Researcher: The target is a bacterial CO dehydrogenase flavoprotein C-terminal domain-containing protein.

Target sequence: MKPGDIVTAIIFPLPPENYAARYLKLGRNAIGDLAIVGVTALGYPDSSTPSGYAFRLALASVAPTPFVPAPAQTLLADTPISEAVIAEAAEAAMNACTPIDDVRGSARYRKLMVRNLTRQAITAVWEKIRQ

Starting minibinder: SFKKELKEIIDFASEFGIKVEVDNENSENSESYKKILKSLEKIQPYLKKEEEKAEEEADDDDDENDEFALLMLNIKVMLIVVHKLQKVFKKYIQ

Co-folded model of the target and the binder:
Amino acid sequence: MKPGDIVTAIIFPLPPENYAARYLKLGRNAIGDLAIVGVTALGYPDSSTPSGYAFRLALASVAPTPFVPAPAQTLLADTPISEAVIAEAAEAAMNACTPIDDVRGSARYRKLMVRNLTRQAITAVWEKIRQ
Amino acid sequence: SFKKELKEIIDFASEFGIKVEVDNENSENSESYKKILKSLEKIQPYLKKEEEKAEEEADDDDDENDEFALLMLNIKVMLIVVHKLQKVFKKYIQ
Repeated sequence: MKPGDIVTAIIFPLPPENYAARYLKLGRNAIGDLAIVGVTALGYPDSSTPSGYAFRLALASVAPTPFVPAPAQTLLADTPISEAVIAEAAEAAMNACTPIDDVRGSARYRKLMVRNLTRQAITAVWEKIRQ
Repeated sequence: SFKKELKEIIDFASEFGIKVEVDNENSENSESYKKILKSLEKIQPYLKKEEEKAEEEADDDDDENDEFALLMLNIKVMLIVVHKLQKVFKKYIQ
């Protein structure tokens, strides 16, 4: 710590008890279609939420910096988990991101892949933590 | 205000278990803001390089590794936090 510093520490989290996490990344080698999307999902039991679980999500390559789709996290905390709720959370993640077109792929394609990968990541995490 | 925007960043980080400790006694000192901004500018490319290195090691078959996925989440959230802090300090140097 230096005298006069305003931000004195950034402390890494301890893992939540009984967590599961999944990282999914869409291909970087598709000919003519370079839609690169990354999804990281963390889930764990949380007795303080109506669903009994908490999820944390981070998306890459859909904004200038990584992006947290807060509406999807809120839905998963507030609603009993099911395939339908997971699909709704994935839709919310897609709708929350605003990717731009570039030479690697269209914004529309990246949004669709956000939905698909987010659904897969949440499903994988939930299958592990529900047990 | 600076204090409000900083609190929003602290609250965001805390949702992911990340603690940002702050000393407000120097909040009116533009030179302190500049020093912190320079430190953040050194940290950001390092974190970005570590993210890219980890993503190069990942493939589709490694997506079941909980510890790797948690590391990726922490790095991405840290990049968000550093970016948010940079914006706030840049805004209030003026």

Modeller: All complexes here are computed models, so every binding outcome is a prediction rather than a measurement.

Researcher: What does L to D at binder position 70 do? This helix 3 leucine touches the target's P15, Y19 and L42.

Modeller: It is predicted to be harmful, and no reliable complex emerges. A carboxylate probably suits this nonpolar patch poorly. The starting sequence remains the working design.

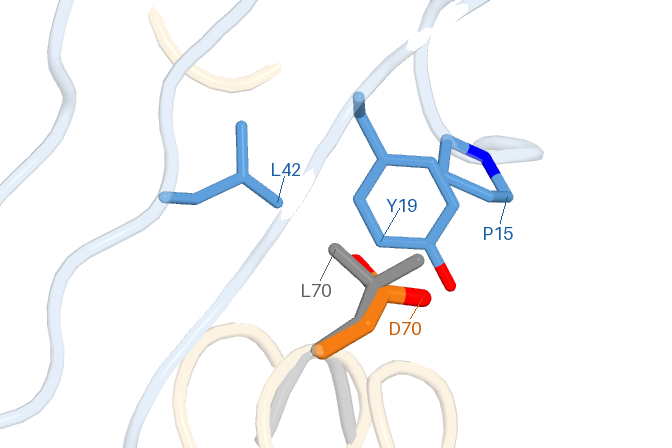
L to D at position 70, with the old side chain gray, the new one orange and target P15, Y19 and L42 blue. Dashes in these pictures mark polar contacts in a single prediction; the text counts only contacts that most of the models share.

Researcher: And F to Y at position 16, in helix 1, against the target's R56 and V68?

Modeller: The prediction is level, so F stays. Tyrosine keeps both contacts and hydrogen-bonds to target Q73, without evident benefit.

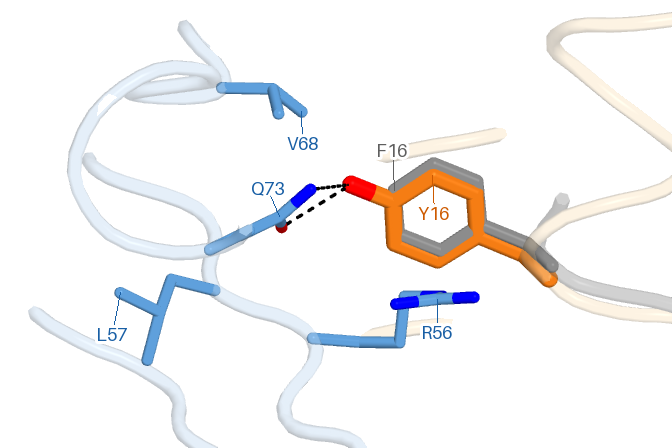
F to Y at position 16, with target R56, V68 and Q73.

Researcher: What about L to F at position 70, again by target P15, Y19 and L42?

Modeller: This mutant outperforms in silico and becomes the working design. The ring leaves target Y19 but covers P13, L14, P15, P16 and L42, probably burying more of this proline-rich surface.

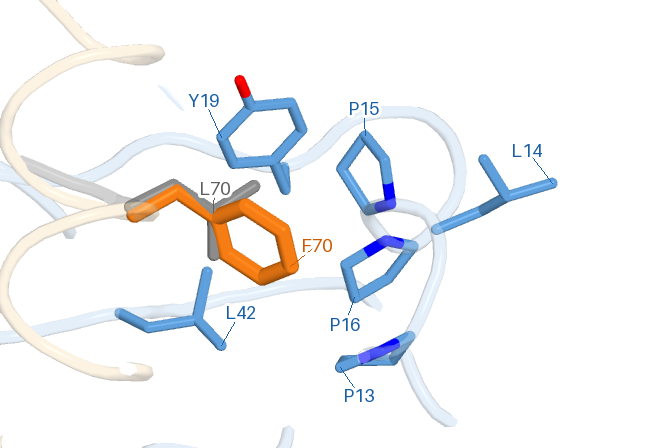
L to F at position 70, with target P13 through P16, Y19 and L42.

Researcher: Y33, in helix 2, rests on target I6. How does Y to K at position 33 fare?

Modeller: It is predicted to be harmless but no better, and is set aside. Lysine finds no lasting partner, suggesting that contact is dispensable.

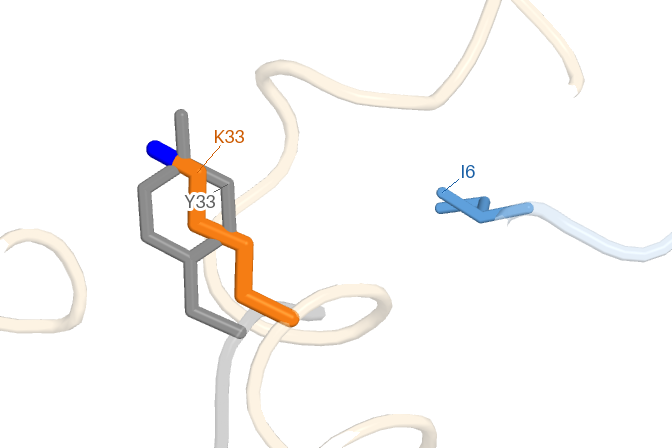
Y to K at position 33, with target I6.

Researcher: Take E to K at position 52, E to A at position 56 and F to L at position 70. E52 has no stable contact, E56 grazes target I31 and G32, and F70 covers the proline patch.

Modeller: The mutant comes out behind in the prediction and is dropped. Neither K52 nor A56 engages, and leucine resumes its smaller footprint. Given the earlier single mutation, losing the ring is the likely cause.

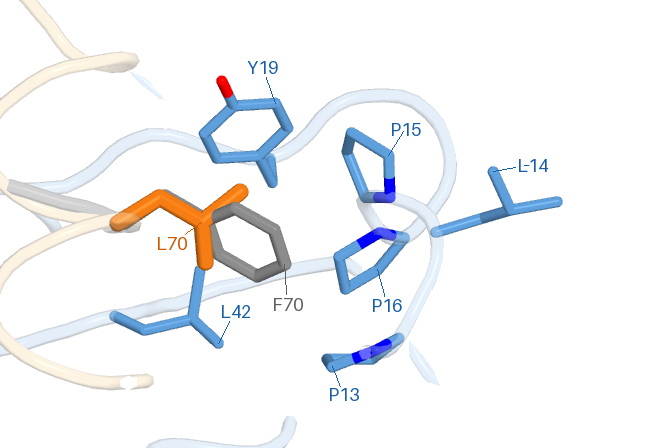
F to L at position 70, with target P13 through P16, Y19 and L42.

Researcher: Next are F to N at position 16, D to P at position 63 and M to L at position 72. The old residues touch target R56 and V68, R22, and Y23, respectively.

Modeller: The prediction hardly moves, so none is kept. N16 trades packing for a hydrogen bond to target Q73, P63 retains a backbone bond to R22, and L72 still meets Y23. Position 16 apparently can do without a ring.

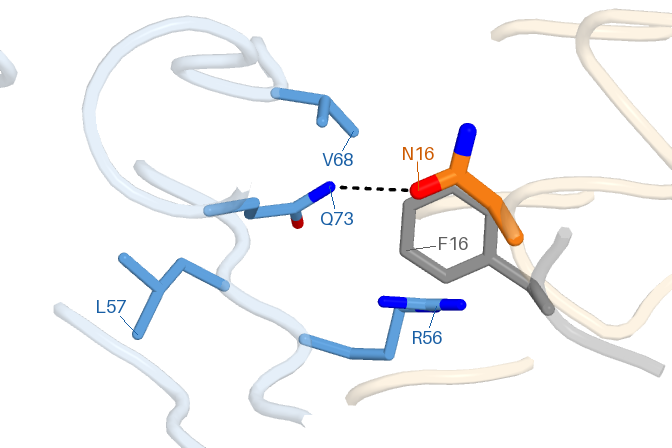
F to N at position 16, with target R56, V68 and Q73.

Researcher: How about K to M at position 19, D to E at position 23 and E to Q at position 51? K19 and D23 pair with the target backbone at I11 and I6, while E51 brushes A60 and P66.

Modeller: This mutant is predicted to bind more weakly and is discarded. Both pairings survive and E23 reaches target T8, but binder E21 and E55 lose hydrogen bonds to target T8 and Y23. Those indirect losses may contribute.

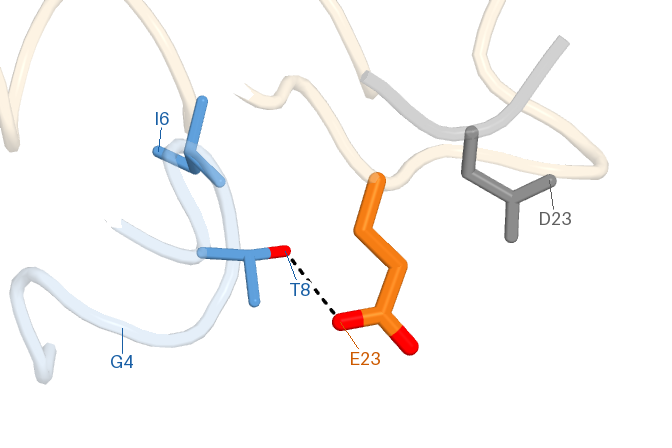
D to E at position 23, the old binder overlaid on the new pose, with target G4, I6 and T8.

Researcher: What of F to V at position 16, by target R56 and V68, plus M to R at position 78, in helix 3 against target I10 and F12?

Modeller: The pair underperforms badly in silico, with no trustworthy pose, and is rejected. Pushing arginine's charge against nonpolar residues is a plausible cause, though valine may share the blame.

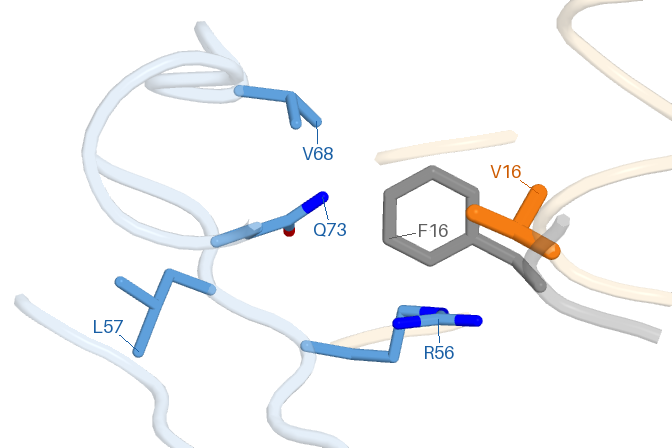
F to V at position 16, with target R56, V68 and Q73.

Researcher: Consider G to A at position 17, D to E at position 63 and L to V at position 85. G17 skims target I11 through P13, D63 binds R22, and L85 grazes I10.

Modeller: They are predicted to be neutral and are left out. A17 meets target P13, E63 forms a salt bridge with R22, and V85 loses touch. Backbone bonds lost at binder E21 and D23 may offset the gains.

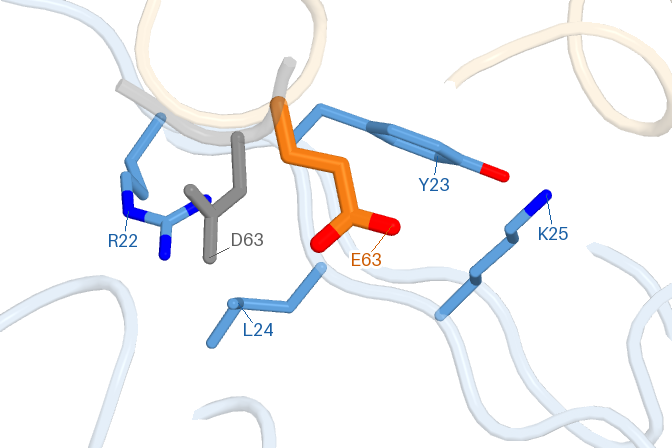
D to E at position 63, with target R22, Y23 and K25.

Researcher: And E to S at position 25 with E to Y at position 67? E25 is an unengaged loop residue, and E67, in helix 3, only brushes target Y19.

Modeller: The pair is predicted to be helpful and joins the working design. S25 has no regular contact here, while Y67 lies against target P15. Extra ring packing on proline could explain the gain, but neither mutation is isolated.

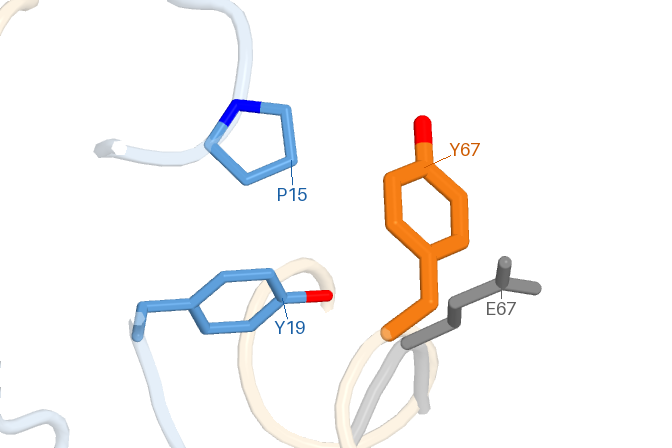
E to Y at position 67, with target P15 and Y19.

Researcher: What follows from E to D at position 15, K to R at position 35 and L to V at position 73? E15 hydrogen-bonds to target R56, K35 grazes D5, and L73 sits on T40, L42 and A58.

Modeller: The mutant falls far behind in the prediction, lacks a dependable pose and is dropped. Valine is shorter and less suited to helices, so it may underfill that site, although the other mutations could contribute.

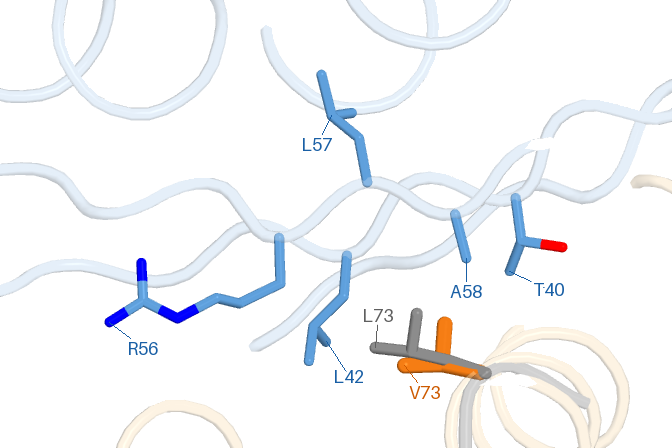
L to V at position 73, with target T40, L42 and A58.

Researcher: Does D to K at position 23 matter? This loop residue pairs with the backbone of target I6.

Modeller: No real change is predicted, so D stays. The pairing moves to target V7, and backbone bonding probably cares little about side-chain charge.

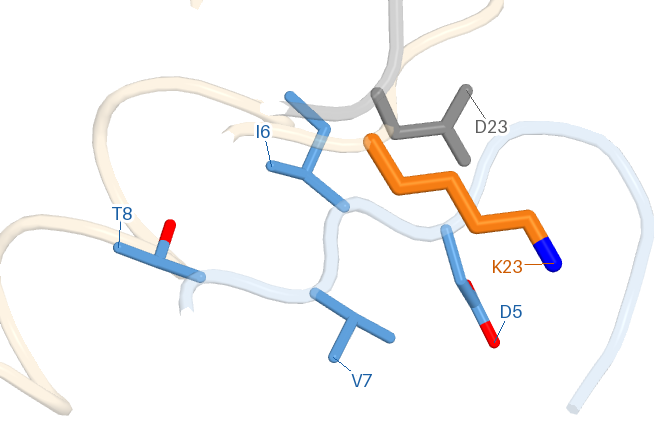
D to K at position 23, with target I6 and V7.

Researcher: Now K to Y at position 35 and D to R at position 63, which lightly touch target D5 and R22, respectively?

Modeller: They make a draw in silico and are not adopted. Y35 reaches target M1. R63 makes a backbone bond to R22 but nears positive K25 and R28, so repulsion may cancel any benefit.

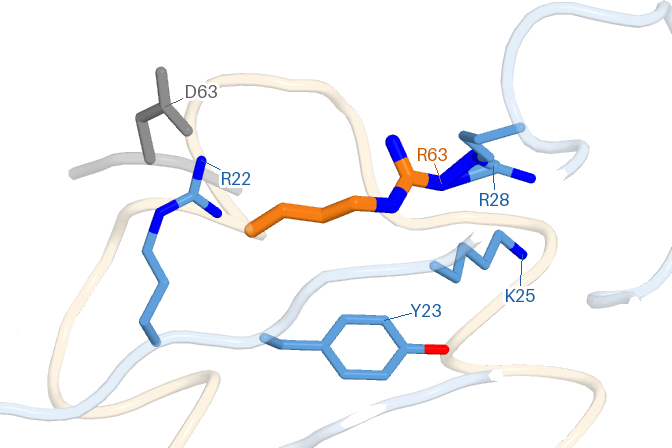
D to R at position 63, the old binder overlaid on the new pose, with target R22, K25 and R28.

Researcher: What about S to Q at position 39, M to L at position 72 and K to Q at position 76? S39 skims target D5, M72 touches Y23 and T40, and K76 lies on A58 and P66.

Modeller: This mutant is predicted to bind more tightly, and all three carry forward. Q39 is unengaged and L72 keeps target Y23. Q76 retains its packing and hydrogen-bonds to target T40. A neutral amide may suit this largely nonpolar spot better than a charge, though the credit cannot be separated.

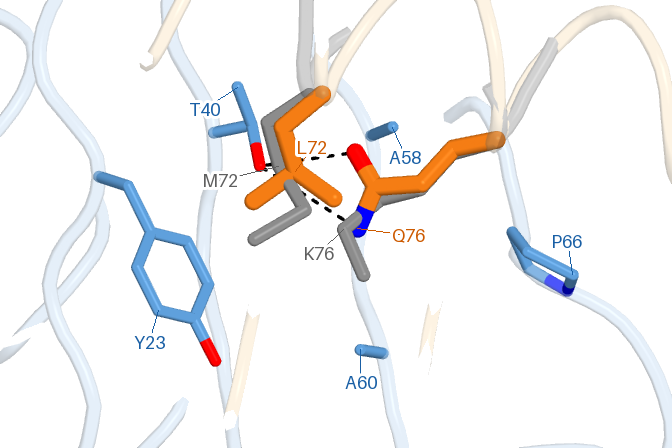
K to Q at position 76 and M to L at position 72, with target Y23, T40, A58 and P66.

Researcher: Take G to A at position 17, E to L at position 56 and I to W at position 80. G17 grazes target I11 through P13, E56 brushes K25 and D33, and I80 rests on P66.

Modeller: The set is predicted to be very harmful and is rejected. A17 meets target P13, L56 skims R28, and W80 makes only glancing contact with T65 and P66. Tryptophan may be too bulky to settle where isoleucine fits, but its effect is not isolated.

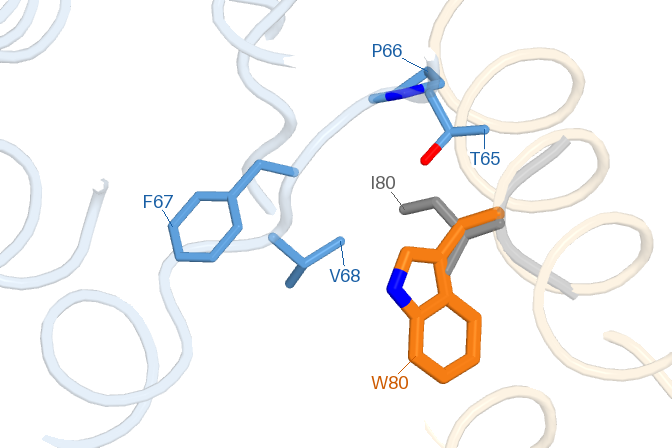
I to W at position 80, with target T65 and P66.

Researcher: How do V to F at position 20 and E to D at position 21 fare? In the binder's strand, V20 touches target I10, while E21 pairs with T8 and A9 and contacts I11.

Modeller: The prediction is essentially unchanged, so neither is kept. F20 adds target V7, and D21 loses I11 but preserves the backbone pairing, which probably matters more.

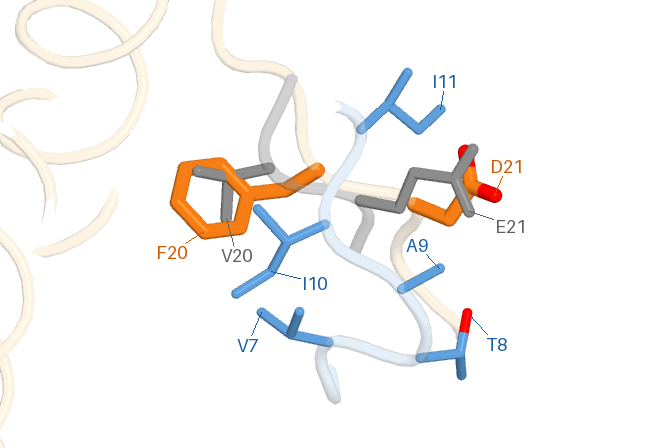
V to F at position 20 and E to D at position 21, with target V7 through I11.

Researcher: And D to K at position 23 with M to A at position 78? D23 pairs with target I6, and M78 touches I10 and F12.

Modeller: The mutant comes out ahead in the prediction and becomes the working design. K23 pairs with target V7, and A78 keeps only F12. Since K23 alone was neutral on an earlier design, alanine or the combination may be responsible. The contacts do not explain why.

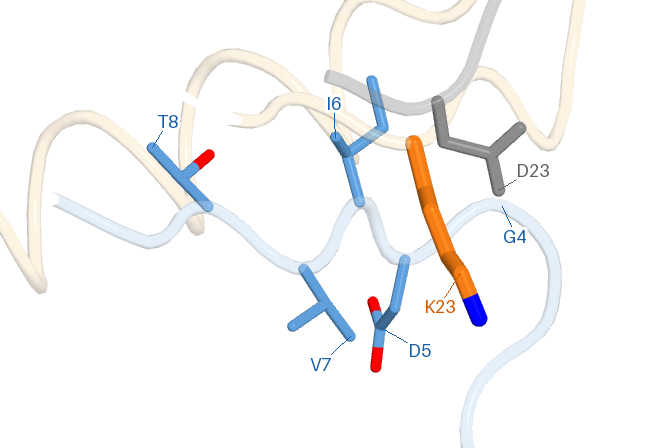
D to K at position 23, with target I6 and V7.

Researcher: What about S to E at position 27, an unengaged loop residue, with E to Q at position 55, which contacts target Y23 and K25?

Modeller: They are predicted to make little difference and are left out. E27 stays free and Q55 keeps both contacts, so the charge at 55 seems unnecessary.

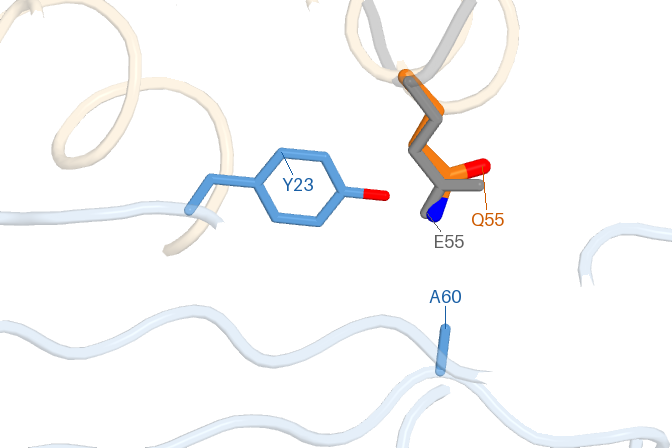
E to Q at position 55, with target Y23 and A60.

Researcher: And N to A at position 29, a loop residue with no consistent target contact?

Modeller: It performs about equally in silico, so N stays. Alanine likewise finds no partner.

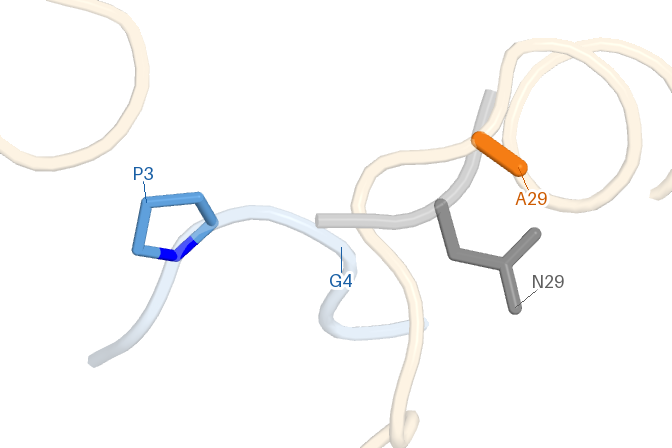
N to A at position 29, with target P3 and G4.

Researcher: Which design is best overall?

Modeller: The one carrying K23, S25, Q39, Y67, F70, L72, Q76 and A78. It comes out far ahead of the start in the prediction, with a confidently modelled interface.

Final sequence: SFKKELKEIIDFASEFGIKVEVKNSNSENSESYKKILKQLEKIQPYLKKEEEKAEEEADDDDDENDYFAFLLLNIQVALIVVHKLQKVFKKYIQ

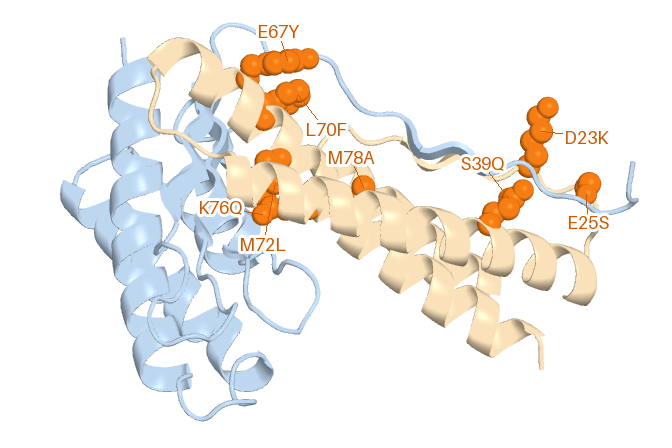
The final complex, with the target pale blue, the binder pale orange and side chains that differ from the start as orange spheres.

Researcher: What does this target want from a binder?

Modeller: The predictions favor backbone pairing from binder positions 19, 21 and 23 to target I11, A9 and V7, alongside a largely nonpolar face on helix 3. The clearest preference is phenylalanine at 70, covering target P13 through P16 and L42. With less certainty, they favor tyrosine at 67 on target P15, leucine at 73 on T40, L42 and A58, glutamine at 76 bonding to T40, alanine at 78 by F12, and isoleucine at 80 on P66. Binder D66 keeps its salt bridge to target K128, though it is never varied, while positions 16, 33 and 63 appear tolerant.

The predictions argue against aspartate at 70 and, on evidence from combined mutations only, against arginine at 78, valine at 73 and tryptophan at 80.